# Shaping a minibinder against Cj1449c

The target was the UPF0306 protein Cj1449c.

Target sequence: MDERILEFIKNEQLLSWAMIDEKGVYTASAFYAFDEKNLAFIIASHEDTKHIRLASENSSIALNIAKESKIAFLKGVQAKAEFKMASKEQMKIYFSKFPFAKFDKSAKIYALELFWLKFTNNALGLSKKLEFYKK

Starting binder sequence: SDEEDARLVERLARLILADIRARARARGGGKTTAEEVSRDLFLGLRAVSRAYPEEFRHIAARQNLDSRINVFPFLALAVQRVAAAQQ

Nothing here was measured in the lab; every structure and every effect on binding was predicted by a model.

## Helices 2 and 4

The Leu45Phe variant's predicted affinity for the target decreased. Leu45, in the binder's second helix, rested against target Phe100, and the new ring did too. Binder Ile69 gained contact with target Ala101 and Asp104, but binder Ala76 and Leu77 came away from target Phe100 and Gln13, respectively. The extra bulk may have shifted helix 4, so that it sat less well on the target. The starting design remained the baseline.

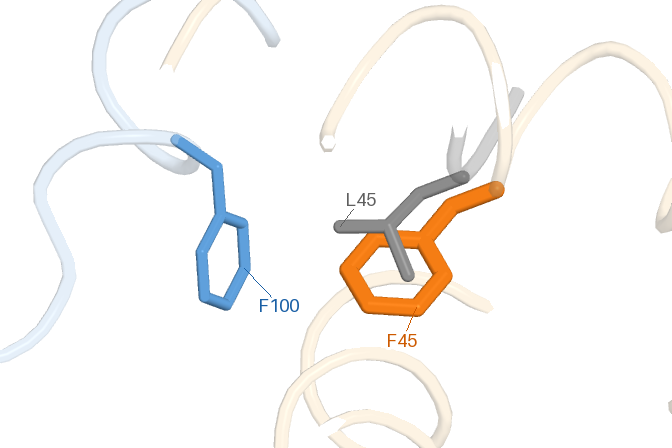
Leu45Phe beside target Phe100, with the old side chain in gray, the new one in orange and the target in blue. The close-ups each come from a single predicted structure, whose polar contacts are dashed; the text follows the consensus of the predictions, so the two can differ.

The next design combined Leu41Tyr, Phe42Val and Asn70Met, and its computed effect on binding was strongly unfavorable. In the baseline, binder Leu41 touched target Phe100, while binder Phe42 lay across target Phe100, Phe103 and Asp104. Asn70, in helix 4, hydrogen-bonded to the backbone of target Phe31. The variant could not be placed reliably on the target, so its contacts were unknown, and no single change could be blamed.

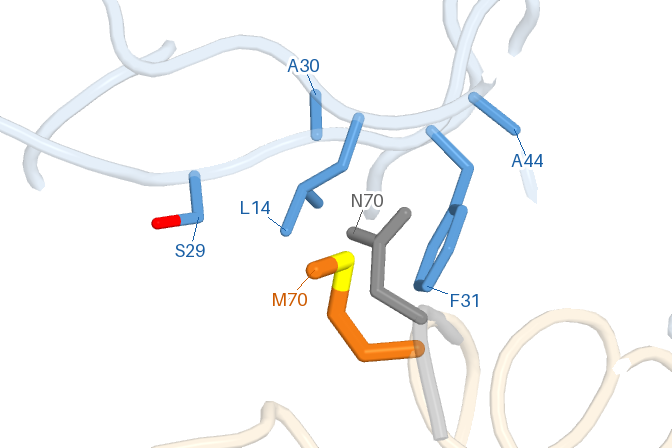
Asn70Met with target Leu14, Ser29, Ala30, Phe31 and Ala44.

When introduced alone, Asn70Tyr impaired predicted binding. The tyrosine gave up asparagine's contacts with target Ala30 and Phe31 and reached toward target Ala44, Ser45 and His51, hydrogen-bonding to Ser45, His51 and the His46 backbone. Binder Ile69 lost its hold on target Ala44 and Ser45. The large ring apparently took over its neighbor's space, and the new hydrogen bonds did not cover the cost.

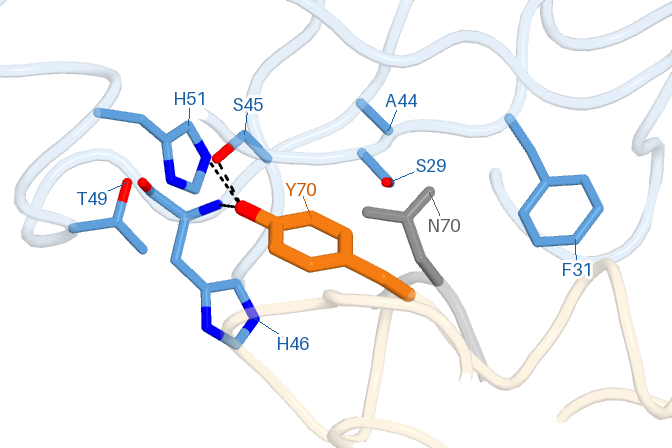
Asn70Tyr among target residues including Phe31, Ala44, Ser45, His46 and His51.

## The loop before helix 4

Calculations indicated that Asp66Lys favored complex formation. In the binder's loop, Asp66 had hydrogen-bonded to target Ser45 and touched His51. Lysine kept the His51 contact, stretched along target Tyr26 and Ala28, and hydrogen-bonded to Tyr26. Nearby, binder Asn64 traded a backbone hydrogen bond to target Ser29 for a bond to Thr27, and binder Leu65 met target Ser29. A long side chain with an amine tip seemed to suit this strand of the target. This design became the baseline.

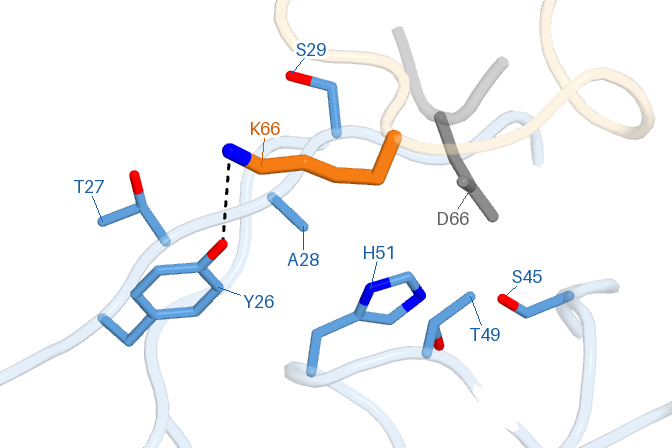
Asp66Lys with target residues including Tyr26, Ala28, Ser45 and His51.

## Around target Phe100

As far as predicted binding went, Leu41Met was about neutral. Leucine and methionine both leaned on target Phe100 from helix 2, and no other contacts changed. The two are hydrophobic and similar in size, which probably let either do the job. The baseline kept Leu41.

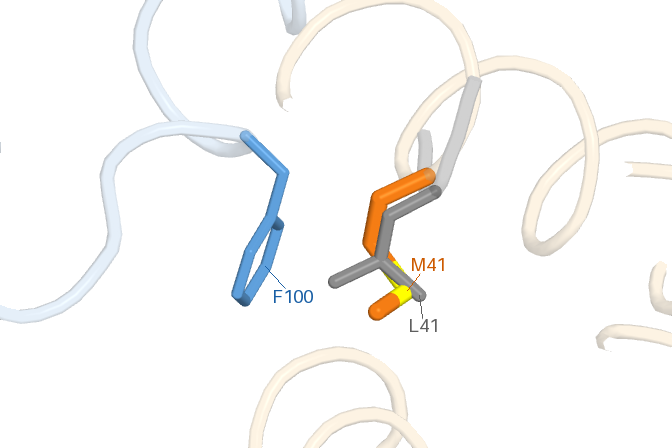
Leu41Met next to target Phe100.

With Phe42Gln, Arg68Tyr and Phe72Glu together, modelled affinity fell sharply. Binder Phe42 had covered target Phe100, Phe103 and Asp104. In helix 4, Arg68 had only grazed target His46 and Ser106, and Phe72 had just reached target Phe100. The model found no trustworthy arrangement for the new complex. Replacing aromatic rings with polar groups beside a hydrophobic patch was a plausible cause, although the three changes were not separated.

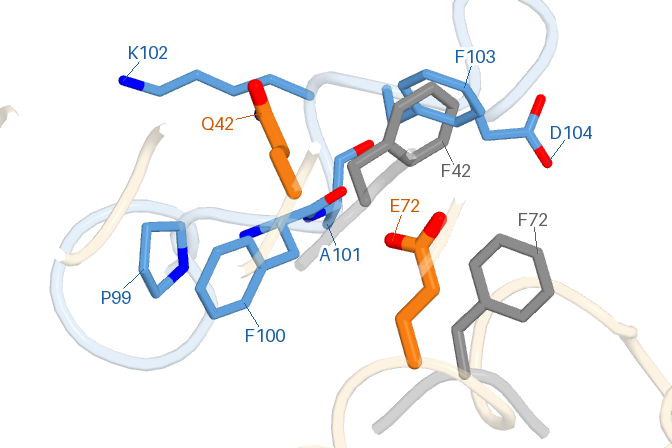
Phe42Gln and Phe72Glu beside the target stretch from Pro99 to Asp104.

The predicted effect of combining Ser38Pro, Gln63Met and Phe72Tyr was favorable. In helix 2, proline kept serine's contact with target Pro99 and added Phe103. In helix 3, where glutamine had merely brushed target Ser29, Met63 made a backbone hydrogen bond to it and lay against target Phe31. Binder Tyr72 settled more fully onto target Phe100. Each new residue thus added contact with an aromatic ring of the target, and any of them might have contributed. All three joined Lys66 in the baseline.

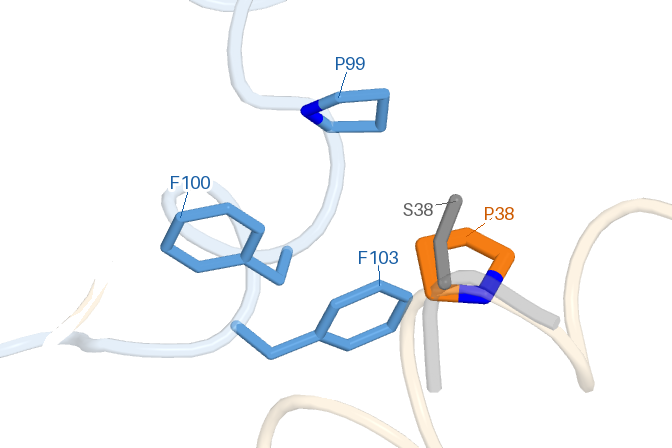
Ser38Pro with target Pro99, Phe100 and Phe103.

## Along the target strand from Tyr26 to Phe31

Introducing Leu65Gln severely impaired modelled binding. Leu65, in the binder's loop, had nestled against target Ser29 and Phe31, whereas glutamine only hydrogen-bonded to Ser29. Binder Met63 and Asn64 lost their hydrogen bonds to the strand, although binder Asn70 gained contacts with target Ser29 and Phe31. The leucine probably acted as a hydrophobic anchor that held its neighbors in position, and it was retained.

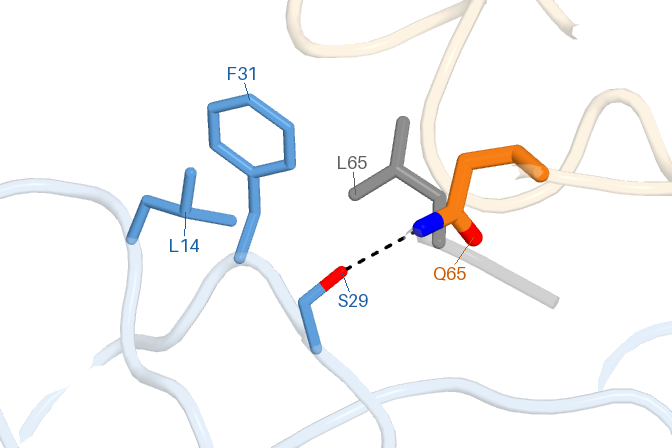
Leu65Gln beside target Leu14, Ser29 and Phe31.

In the calculations, Met63Trp, Lys66Tyr and Ala76Tyr together were roughly neutral toward complex formation. Trp63 made no lasting contact with the target, and Tyr66 touched target Ala28 and Ser29 while leaving Tyr26 and His51. In helix 4, Tyr76 extended alanine's contact with target Phe100 to Phe98 and Pro99. Hydrogen bonds along the strand also rearranged. Gains may have offset losses, so none of these changes could be called neutral alone. The baseline stayed as it was.

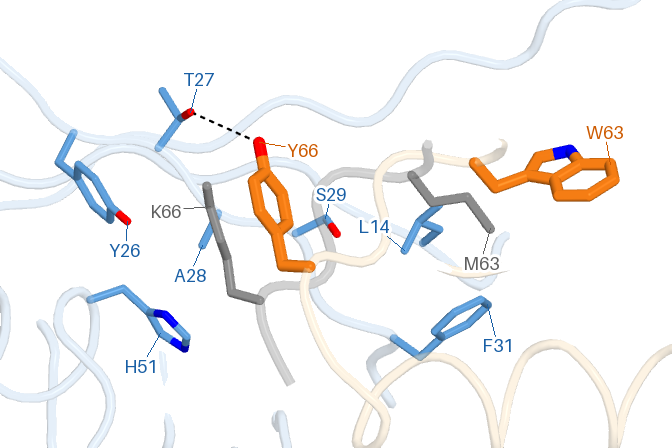
Lys66Tyr and Met63Trp with target residues including Tyr26, Ala28, Ser29, Phe31 and His51.

## The rings of target Phe100 and Tyr26

For predicted binding, Tyr72Ala was highly detrimental. The binder's tyrosine had rested on target Phe100, which alanine's methyl group could hardly reach. Binder Lys66 also lost contact with target His51. The result suggested that a large ring at position 72 helped to bury Phe100, consistent with the poor showing of the earlier design containing Phe72Glu.

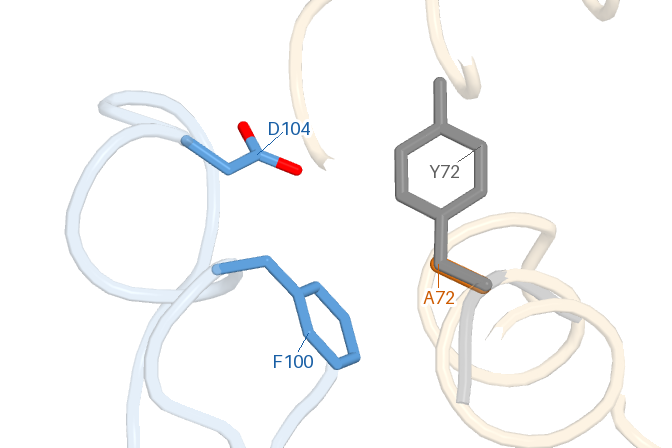
Tyr72Ala with target Phe100 and Asp104.

The Lys66Glu variant's computed affinity decreased. Glutamate still touched target Tyr26 and His51, and even made a hydrogen bond to Tyr26 that lysine lacked in this baseline. However, it left target Ala28, and binder Asn64 lost its bond to target Thr27. New contacts from binder Ser67 and Arg68 to target His46 did not compensate. Both acidic residues had now fared worse than lysine here, suggesting a preference for its charge, its reach or both.

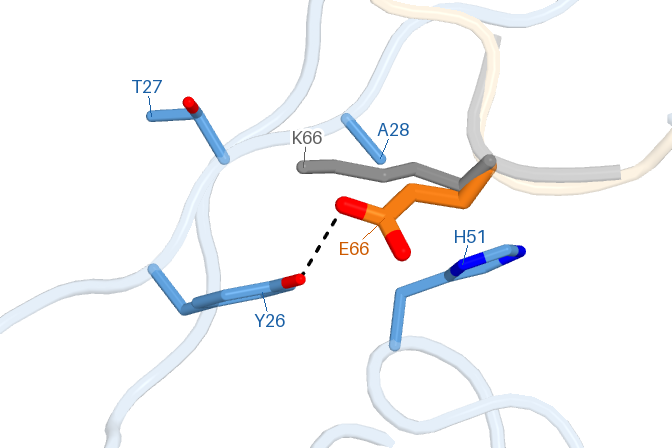
Lys66Glu among target Tyr26, Thr27, Ala28 and His51.

Placed in the same baseline, Leu45Trp greatly weakened predicted binding. Unlike leucine, tryptophan held no stable contact with target Phe100. Binder Met63, Lys66 and Ala76 also parted from target Phe31, His51 and Phe100, respectively, though binder Arg68 and Ile69 picked up contacts. As with phenylalanine, an aromatic side chain at position 45 seemed too bulky for the helices to sit properly. Leu45 stayed.

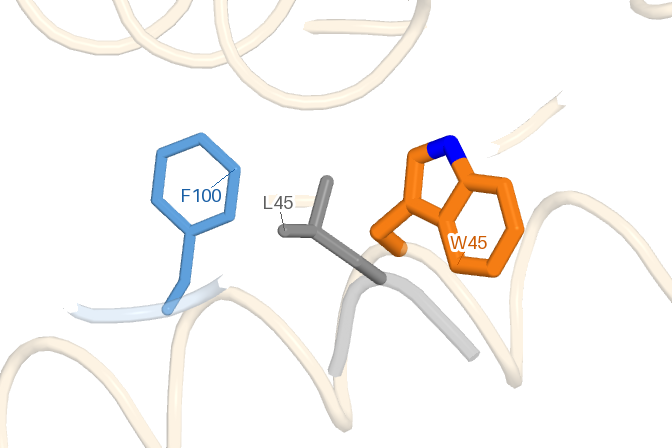
Leu45Trp shown with target Phe100.

## Target Phe31 and its strand

Calculations indicated that Phe74His favored complex formation. From helix 4, both rings touched target Phe31. The differences appeared in the binder's loop, where Asn64 and Lys66 gained hydrogen bonds to the backbone of target Thr27, and Asn64 met target Ala28. The smaller, more polar ring may have let the loop settle closer, but the contacts at position 74 did not themselves explain the gain. His74 was carried forward.

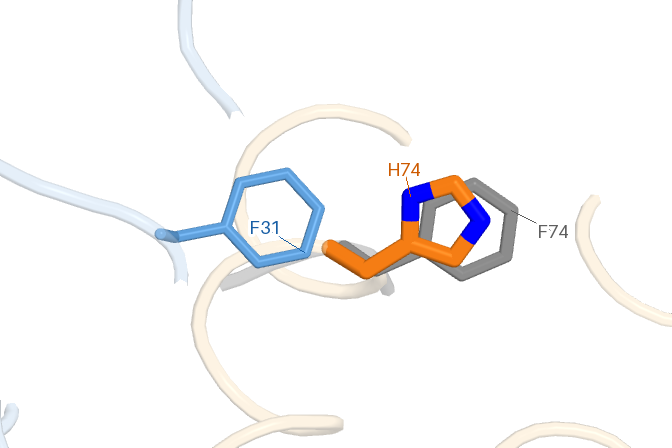
Phe74His next to target Phe31.

Where modelled binding was concerned, Lys66Met was very damaging. Methionine still lay along target Tyr26 and Ala28, but it lost His51 and lysine's hydrogen bonds to Tyr26 and the Thr27 backbone. Binder Asn64 gave up its newly gained contacts, and the salt bridge between binder Arg68 and target Asp104 disappeared. Since methionine offers much of lysine's length without the amine, the charged, hydrogen-donating tip probably mattered. The baseline kept lysine.

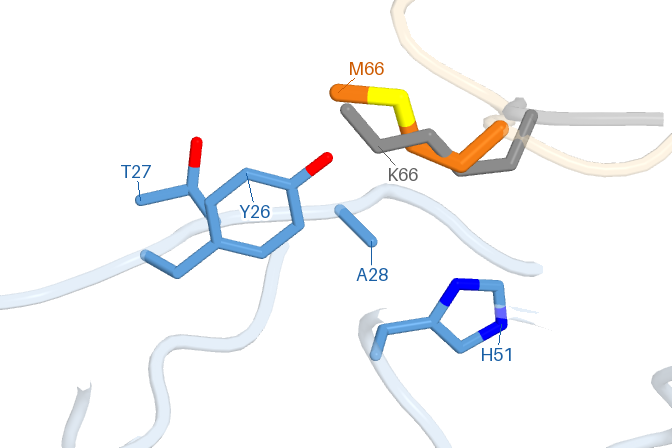
Lys66Met with target Tyr26, Thr27, Ala28 and His51.

## Helix 4 and the target's phenylalanines

With Pro73Val, predicted affinity increased. Valine touched the same target residues as proline: Phe31, Phe98 and Phe100. Earlier in the helix, binder Arg68 and Ile69 gained backbone hydrogen bonds to target His46, and Ile69 reached target Phe100. The loop gave a little back, as Asn64 lost contacts with the target's Thr27 backbone and Ala28, and Lys66 lost its bond to target Tyr26. Proline lacks a backbone amide hydrogen and can distort a helix, so valine may have improved the helix's seating while filling the same hydrophobic site. This design became the baseline.

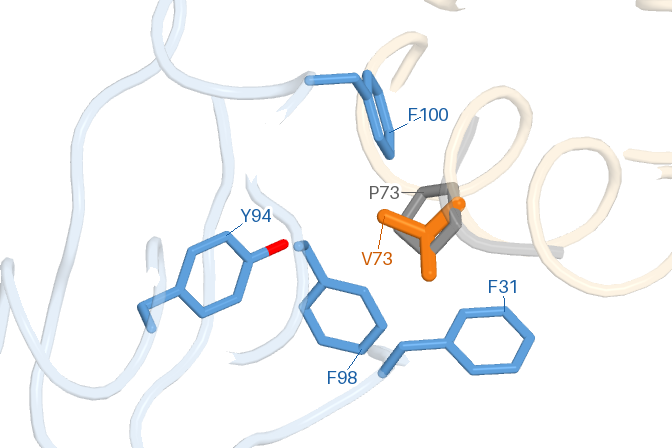
Pro73Val among target Phe31, Tyr94, Phe98 and Phe100.

The computed effect of Ala76Ser on binding was essentially null. Both small side chains touched target Phe100, and serine's hydroxyl gained no hydrogen bond to the target. The position appeared to tolerate a little polarity without benefiting from it, and alanine was kept.

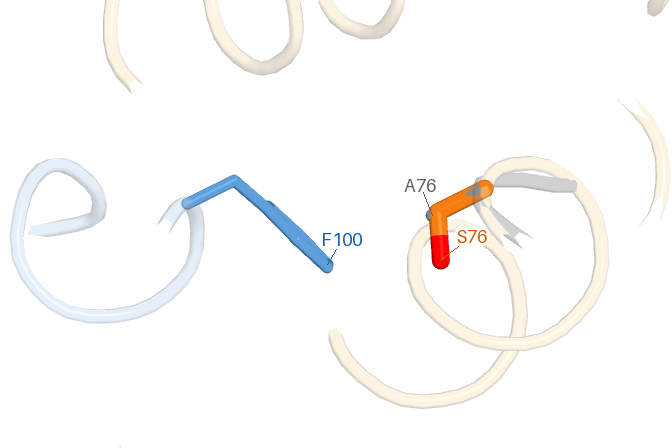
Ala76Ser beside target Phe100.

## The whole interface

The best design carried Ser38Pro, Gln63Met, Asp66Lys, Phe72Tyr, Pro73Val and Phe74His. It was predicted to bind far better than the starting design, and its interface was modelled with confidence.

Final binder sequence: SDEEDARLVERLARLILADIRARARARGGGKTTAEEVPRDLFLGLRAVSRAYPEEFRHIAARMNLKSRINVYVHLALAVQRVAAAQQ

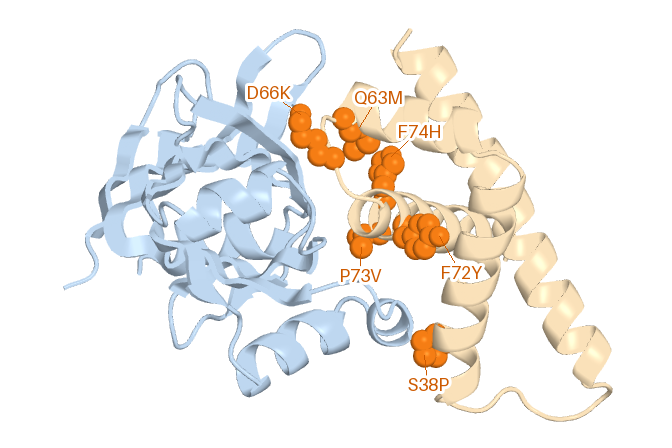
The final complex, with the target in pale blue, the binder in pale orange and the side chains that differ from the start as orange spheres.

The predictions favored a closely fitted hydrophobic collar around target Phe100, formed by binder Pro38, Leu41, Phe42, Leu45, Ile69, Tyr72, Val73 and Ala76. Size mattered in both directions: position 72 did much better with a ring than with alanine, while position 45 preferred leucine to either aromatic tried. Valine beat proline at 73, and methionine at 41 and serine at 76 were tolerated. Both designs that replaced Phe42 fared badly, though each carried other changes.

Along the target's strand from Tyr26 to Phe31, the predictions favored hydrophobic contact supported by hydrogen bonds. That meant leucine at binder position 65, lysine at 66 and histidine at 74, with Met63, Asn64 and a compact Asn70 bonding to the strand. Binder Arg68 and Ile69 tied helix 4 to target His46 and Asp104.

By these predictions, the things to avoid were bulky rings at binder positions 45 and 70, a polar replacement for Leu65, an acidic residue or methionine at 66, and loss of the ring at 72. A new hydrogen bond was no bargain when it came with the loss of a neighbor's contacts.